Researcher: The target is vacuolar protein-sorting-associated protein 25 from Schizosaccharomyces.

Target sequence: MRVPSIYNFPPFFTRQLNDNTWHSQKAAWQMWILLWCRENRQTSITINPELLESSLLHNSTIHRTLPLSVFREIVEDMVKQNLAEWTEKRNPKDVFWVYWRSISEWGNMILKWLSDMGREGSICTFYELQEQYKEVDCLDEVLLHKVLELLMKKGNIELMKGSSGKYSGFKVLKA

Starting minibinder: GVEEIAEIIKNFSNDDDTDGVVQVVKEKAKKLSAEEIIELAFKNEEIQPEKAKKGLGNAEFQQKVVDVLFPLLIKAMQ

Predicted structure:
Amino acid sequence: MRVPSIYNFPPFFTRQLNDNTWHSQKAAWQMWILLWCRENRQTSITINPELLESSLLHNSTIHRTLPLSVFREIVEDMVKQNLAEWTEKRNPKDVFWVYWRSISEWGNMILKWLSDMGREGSICTFYELQEQYKEVDCLDEVLLHKVLELLMKKGNIELMKGSSGKYSGFKVLKA
Amino acid sequence: GVEEIAEIIKNFSNDDDTDGVVQVVKEKAKKLSAEEIIELAFKNEEIQPEKAKKGLGNAEFQQKVVDVLFPLLIKAMQ
């Protein structure tokens, strides 16, 4: 993938101490995180030592790596802005969703697809949805549920439980 | 260009007021491309100014240069 020029700017990888500089650095990192996730079709990131070897945090050309502690500062700021969301309710929090597409935008895409395919009044499983509409196959089960829950609150679908007692499909009410 | 600015950084002195040199760097760097700003950042890391010898003075000066380059690079990339 093509990287932004700031990725090759060595100070980009060092936590800047001046507040105005740090503000700019955070904004640039957030743009890079969103771009990287979109290009890799990743809706979540796990914060662990292996992440330090990834092209998200490590530039092998200039030999620079963003420390995980600084990455956590940036992610917390993303969460405050609703650009990301922790998957865990309790500490430790290590896995977060990255909203390079918002829950609302994902929902609108699913609604448009349901309408285009003439699915009003029919039942659709989560498996069937992701098998037939590959644009949303990058959503994990929990994130997909959150998107579909928004559609249920809007009156577009009704979530349905499978034999396991877990939600596994939905009835299309109004697409 | 970059070589002119690097020469200014190389020849600064503590008595000449670090802030004055940083202001000159800032004004001259505004005319640089993103690639030139990146090149200047590399040169800033490698330069050891002849008169910057008061403990951590070189590191503090290098950081002041970074503080003026960072926002310029972000603006140049937009």

Modeller: All structures and binding effects here are inferred by computation, not observed.

Researcher: Suppose the binder carries D67E and I74V. Does it bind more poorly?

Modeller: Yes, far more poorly, by prediction. In binder helix 4, the longer E67 still meets target N18 but loses the hydrogen bond to T21, while the smaller V74 trades target I6 for A28. The pose shifts, pulling binder I38 and A41 off target F9. Either change could be responsible.

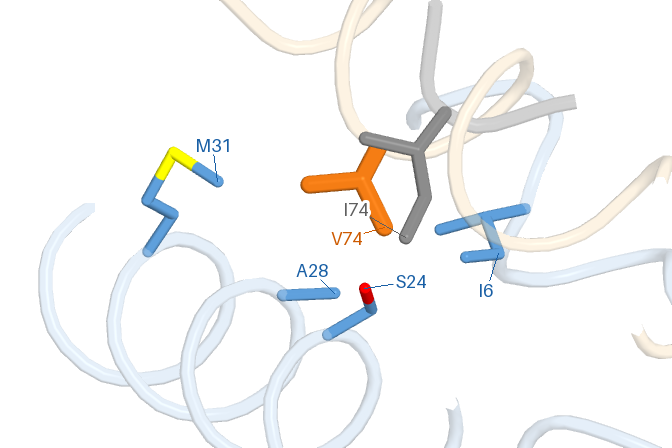
I74V near target I6, S24, A28 and M31, with the old side chain gray, the new one orange and target residues blue. The close-ups each come from a single predicted structure, whose polar contacts are dashed; a bond that most other predictions lack is treated as absent in the text.

Researcher: What do Q63T, D67N and F70N do to affinity?

Modeller: They sharply reduce predicted affinity, leaving no reliable pose. Originally, binder Q63 and D67 hydrogen-bond to target Q16 and T21, and F70 nestles among target I6, F9, P11, F12, Q16, T21 and Q25. A small, polar asparagine probably cannot fill that partly oily pocket, though its effect isn't isolated.

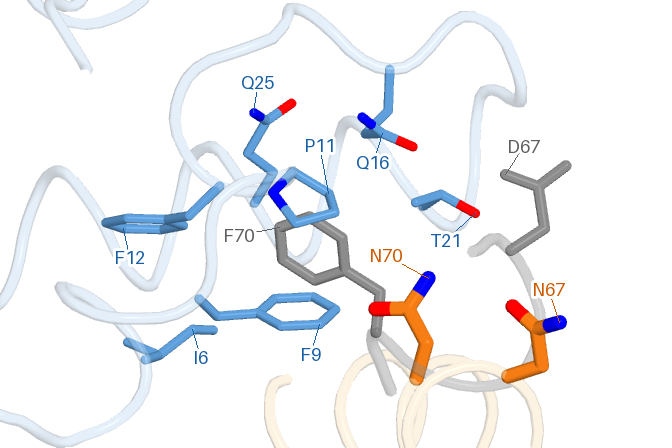
F70N and D67N with target I6, F9, P11, F12, Q16, T21 and Q25.

Researcher: Is binding preserved with I37M and V66I?

Modeller: No, modelled binding falls steeply. Binder position 37, in helix 3, only grazes target F9 either way, and I66 rests on target P11 as valine does. The contacts don't explain the drop.

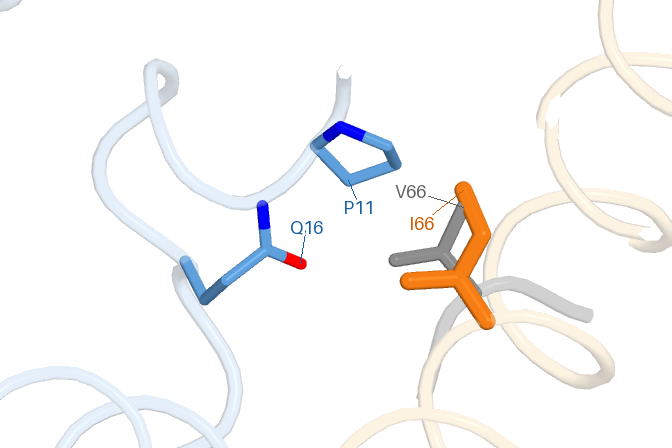
V66I beside target P11 and Q16.

Researcher: What happens when the binder carries V68A and M77Y?

Modeller: Predicted binding improves, making this the best design so far. Binder position 68 has no lasting target contact in either form. At the end of helix 4, tyrosine keeps methionine's contacts with target P4 and I6, gives up S5, reaches A28 and M31, and hydrogen-bonds to the W32 backbone. That reach may help, though V68A could contribute too.

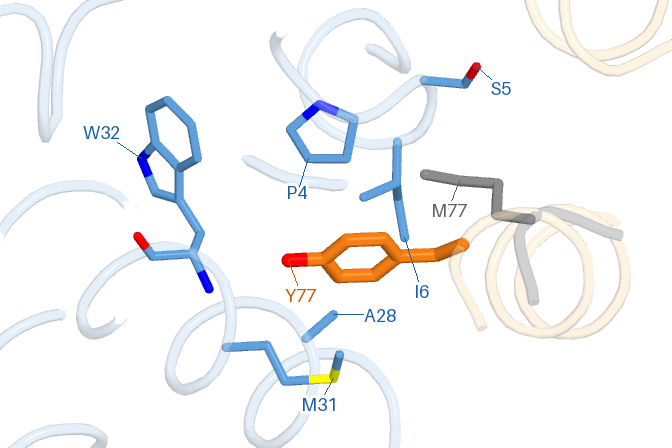
M77Y with target P4, S5, I6, A28, M31 and W32.

Researcher: Would I regret ordering E45G and D67S on top of that?

Modeller: Probably; computed binding gets much worse. Glycine in helix 3 gives up E45's salt bridge to target R64 and its packing on P10. The short S67 leaves target N18 and merely brushes T21, and binder Q63 loses its hydrogen bond to target Q16. Several polar links go together, so the blame can't be divided.

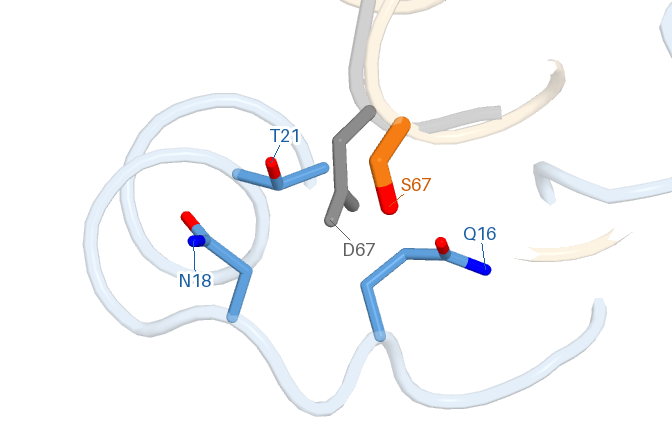
D67S near target Q16, N18 and T21.

Researcher: Suppose F70W and L73M are present. Is the binder poorer?

Modeller: No, it is predicted to be better, and both changes carry forward. Tryptophan keeps the phenylalanine's contacts and adds a hydrogen bond to target S24, something its ring NH makes possible. The flexible M73 retains target I6 and F9 and adds S5. These gains seem to outweigh binder I74 leaving target S24, and Y77 losing target A28 and the W32 hydrogen bond.

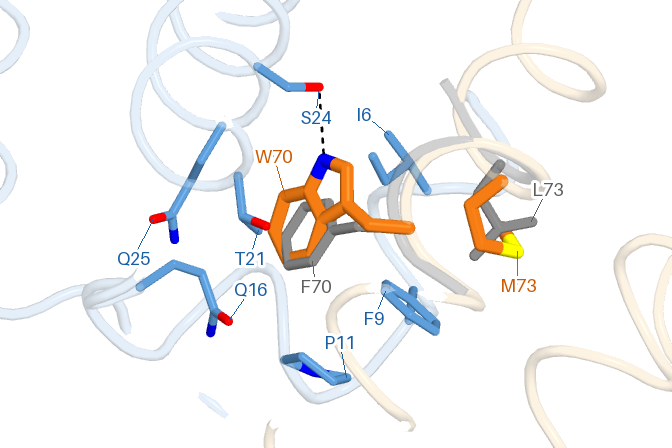
F70W and L73M with target I6, F9, P11, Q16, T21, S24 and Q25.

Researcher: What do I38H, F42W and W70Y do to affinity?

Modeller: Predicted affinity plunges, with no dependable pose. In the best design so far, binder I38 lies against target N8 and F9, and F42 against P10 and I62. Histidine adds polarity, tryptophan adds bulk, and tyrosine reshapes the ring in the pocket. Any of these might spoil the fit.

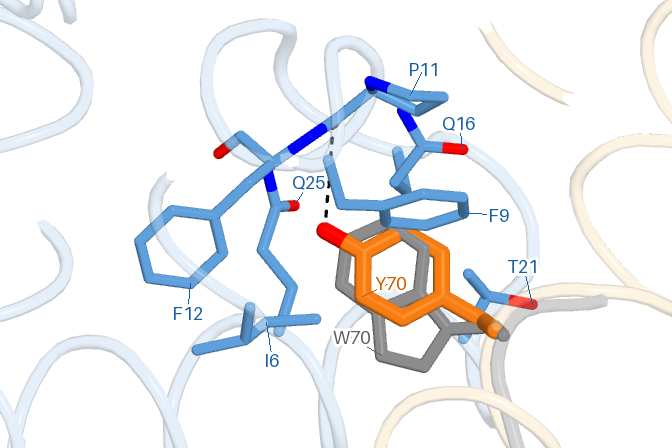
W70Y with target I6, F9, P11, F12, Q16, T21 and Q25.

Researcher: Is binding preserved with E45R, V66G and L69P?

Modeller: No, it is expected to be much weaker, and the pose is uncertain. Arginine puts a like charge where E45 pairs with target R64. Glycine and proline replace side chains that cover target P11 and F9, and both tend to destabilize helices.

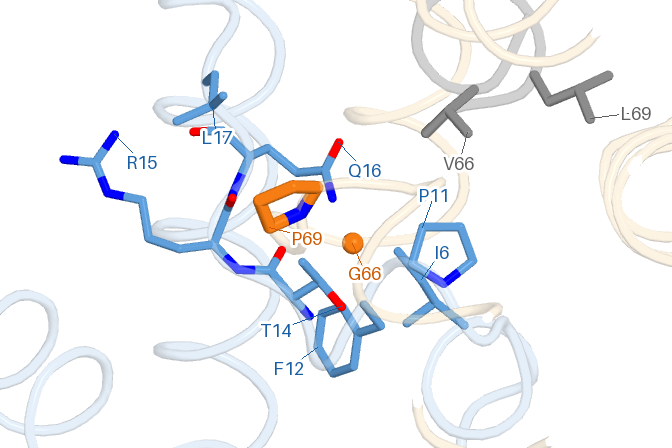
V66G and L69P laid onto the earlier design's pose, near target P11, F12 and Q16.

Researcher: What happens with E45M and W70S?

Modeller: Modelled binding deteriorates greatly, without a trustworthy pose. Methionine cannot form a salt bridge with target R64, and serine would leave the tryptophan's pocket largely empty.

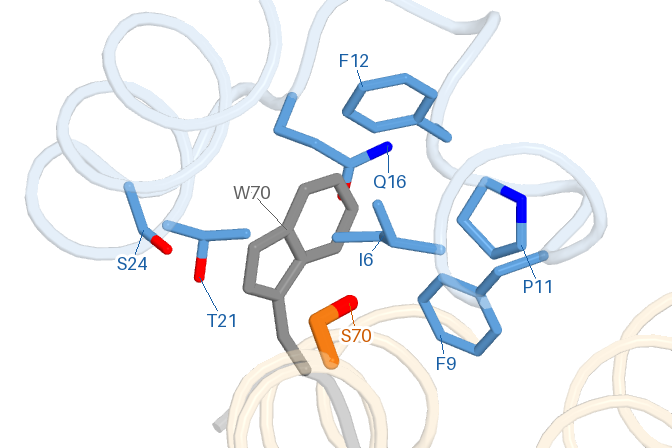
W70S laid onto the earlier design's pose, with target I6, F9, P11, F12 and S24.

Researcher: Would I regret ordering F42Y, E45A and D67I?

Modeller: Probably; the prediction is far worse and offers no convincing pose. Tyrosine brings a hydroxyl to the nonpolar patch at target P10 and I62. Alanine cannot pair with target R64, nor can isoleucine's side chain hydrogen-bond to T21.

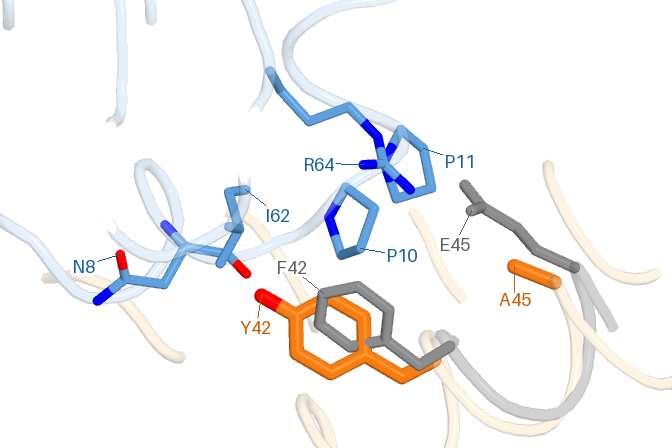
F42Y and E45A laid onto the earlier design's pose, near target P10, I62 and R64.

Researcher: Suppose we have P71A, L72A and Y77M. Is the binder poorer?

Modeller: No, it is computed to be better, and becomes the best design so far. Binder positions 71 and 72 make no stable target contact before or after. M77 keeps target I6 but drops tyrosine's P4 and M31, and binder Q63 loses its hydrogen bond to target Q16. Meanwhile, binder E45 gains packing on target P10, and W70 on S24. Replacing proline with alanine may steady helix 4, but that is an inference.

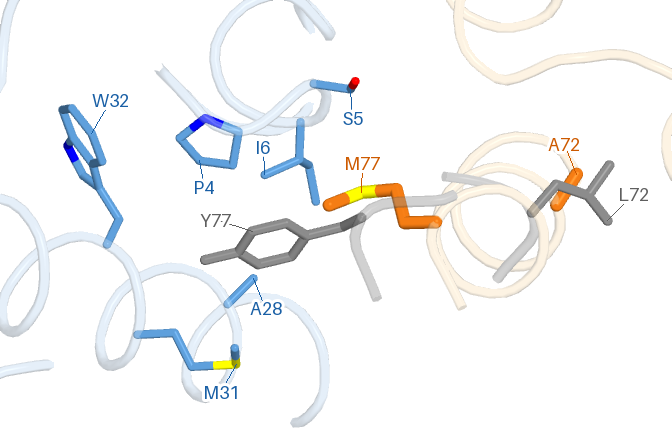
Y77M and L72A with target P4, S5, I6, A28, M31 and W32.

Researcher: What do F42Y, L69G and M77Y do to that design's affinity?

Modeller: They lower it greatly in the prediction. Y42 still meets target P10 and I62, but G69 almost loses F9, and Y77 exchanges I6 for M31. Binder W70 hydrogen-bonds to target Q16 instead of S24, and Q63 regains Q16. Since tyrosine at 77 appears in an earlier improvement, the glycine or the hydroxyl at 42 seems more suspect.

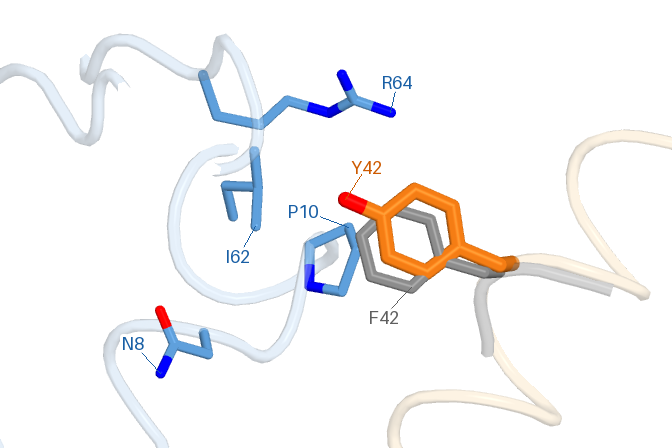
F42Y beside target N8, P10, I62 and R64.

Researcher: Is binding preserved with I37F and M77Q?

Modeller: No, predicted binding is greatly reduced. F37 now presses against target F9, while Q77 keeps target I6, adds S5 and hydrogen-bonds to the I6 backbone. These added contacts don't account for the loss.

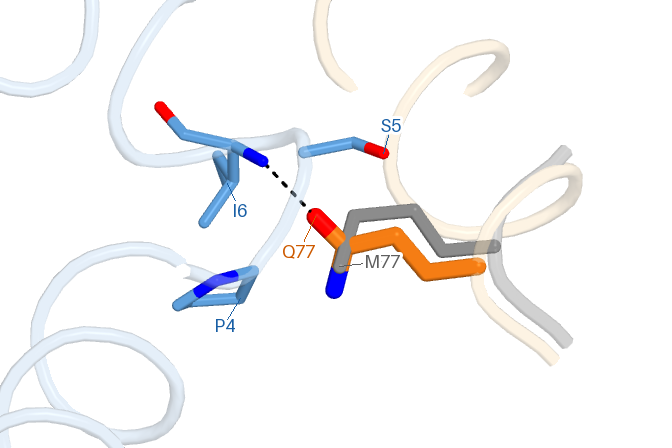
M77Q beside target P4, S5 and I6.

Researcher: What happens with F42M and W70M?

Modeller: Binding is expected to deteriorate badly. M42 holds target P10 but loses I62. M70 remains in the pocket yet loses target I6, F12 and S24, including the hydrogen bond. Slender chains apparently cover these surfaces less well than broad rings.

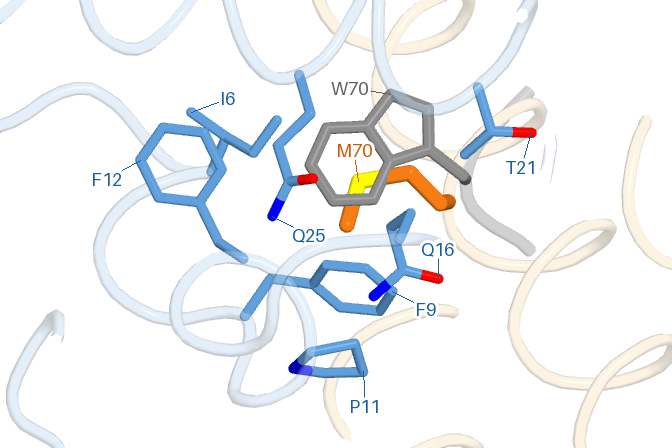
W70M with target I6, F9, P11, F12, Q16, T21 and Q25.

Researcher: Would I regret ordering I37M and E45D?

Modeller: Not really; predicted binding is about level, so neither is kept. M37 still only skims target F9, and the shorter D45 retains the R64 salt bridge while leaving P10. Binder A41 gains target P11, as L69 loses target F9 and M73 loses I6. Tolerance of I37M here hints that V66I causes the earlier drop, although the surrounding sequence differs.

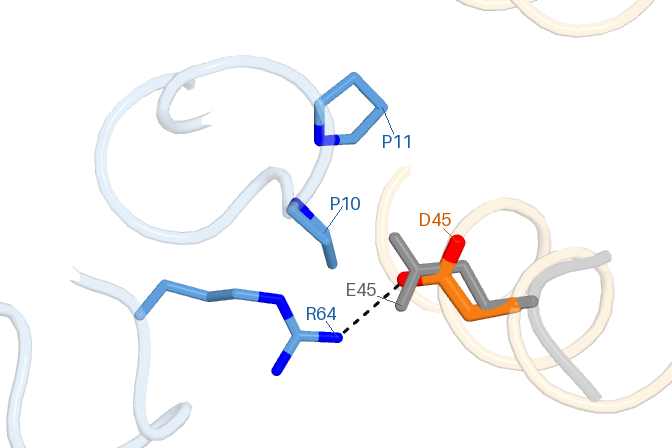
E45D with target P10, P11 and R64.

Researcher: Suppose F42L and D67M are present. Is the binder poorer?

Modeller: Yes, poorer in the model, though less drastically than the other weakened mutants. L42 keeps target P10 but misses I62, and M67 keeps target N18 without the T21 hydrogen bond. Either loss could matter.

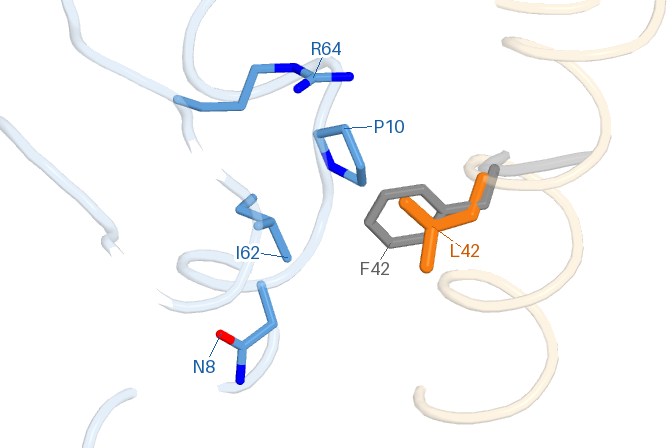
F42L near target N8, P10, I62 and R64.

Researcher: What do A34S and E45Y do to affinity?

Modeller: They leave predicted affinity about the same and aren't carried forward. Binder position 34, in helix 3, hardly reaches target S5 either way. Y45 gives up the salt bridge to target R64 but lies against P10 and P11, so ring packing may substitute for charge pairing.

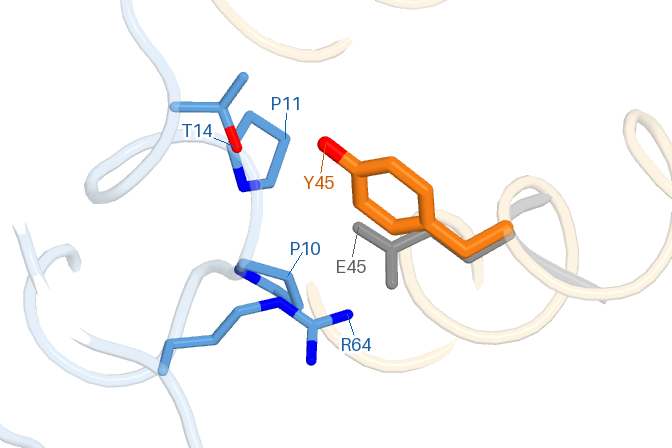
E45Y with target P10, P11, T14 and R64.

Researcher: Which design is best overall?

Modeller: The one with V68A, F70W, P71A, L72A and L73M, with methionine restored at 77. It is predicted to bind far better than the start, and its modelled interface is confident.

Final sequence: GVEEIAEIIKNFSNDDDTDGVVQVVKEKAKKLSAEEIIELAFKNEEIQPEKAKKGLGNAEFQQKVVDALWAAMIKAMQ

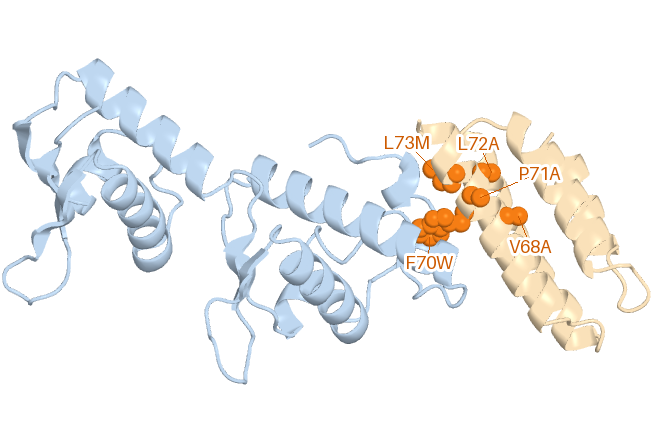
The final complex, with the target pale blue, the binder pale orange and side chains that differ from the start as orange spheres.

Researcher: What does this target want from a binder?

Modeller: The predictions favor a large aromatic at binder position 70, with tryptophan filling the pocket around target I6, F9, P11 and F12 and hydrogen-bonding to S24. Around it, they favor nonpolar binder residues: I38, A41 and L69 on target F9, V66 on P11, M73 and M77 on I6, and F42 spanning P10 and I62.

Binder D67 suits target N18 and T21. Position 45 accepts an acid facing target R64 or a tyrosine against the prolines, while alanines suit the noncontacting positions in helix 4.

The predictions argue against shrinking position 70, replacing F42 or D67, and putting glycine or proline into the contact helices. Because every mutant combines changes, these preferences are inferred from patterns rather than established individually.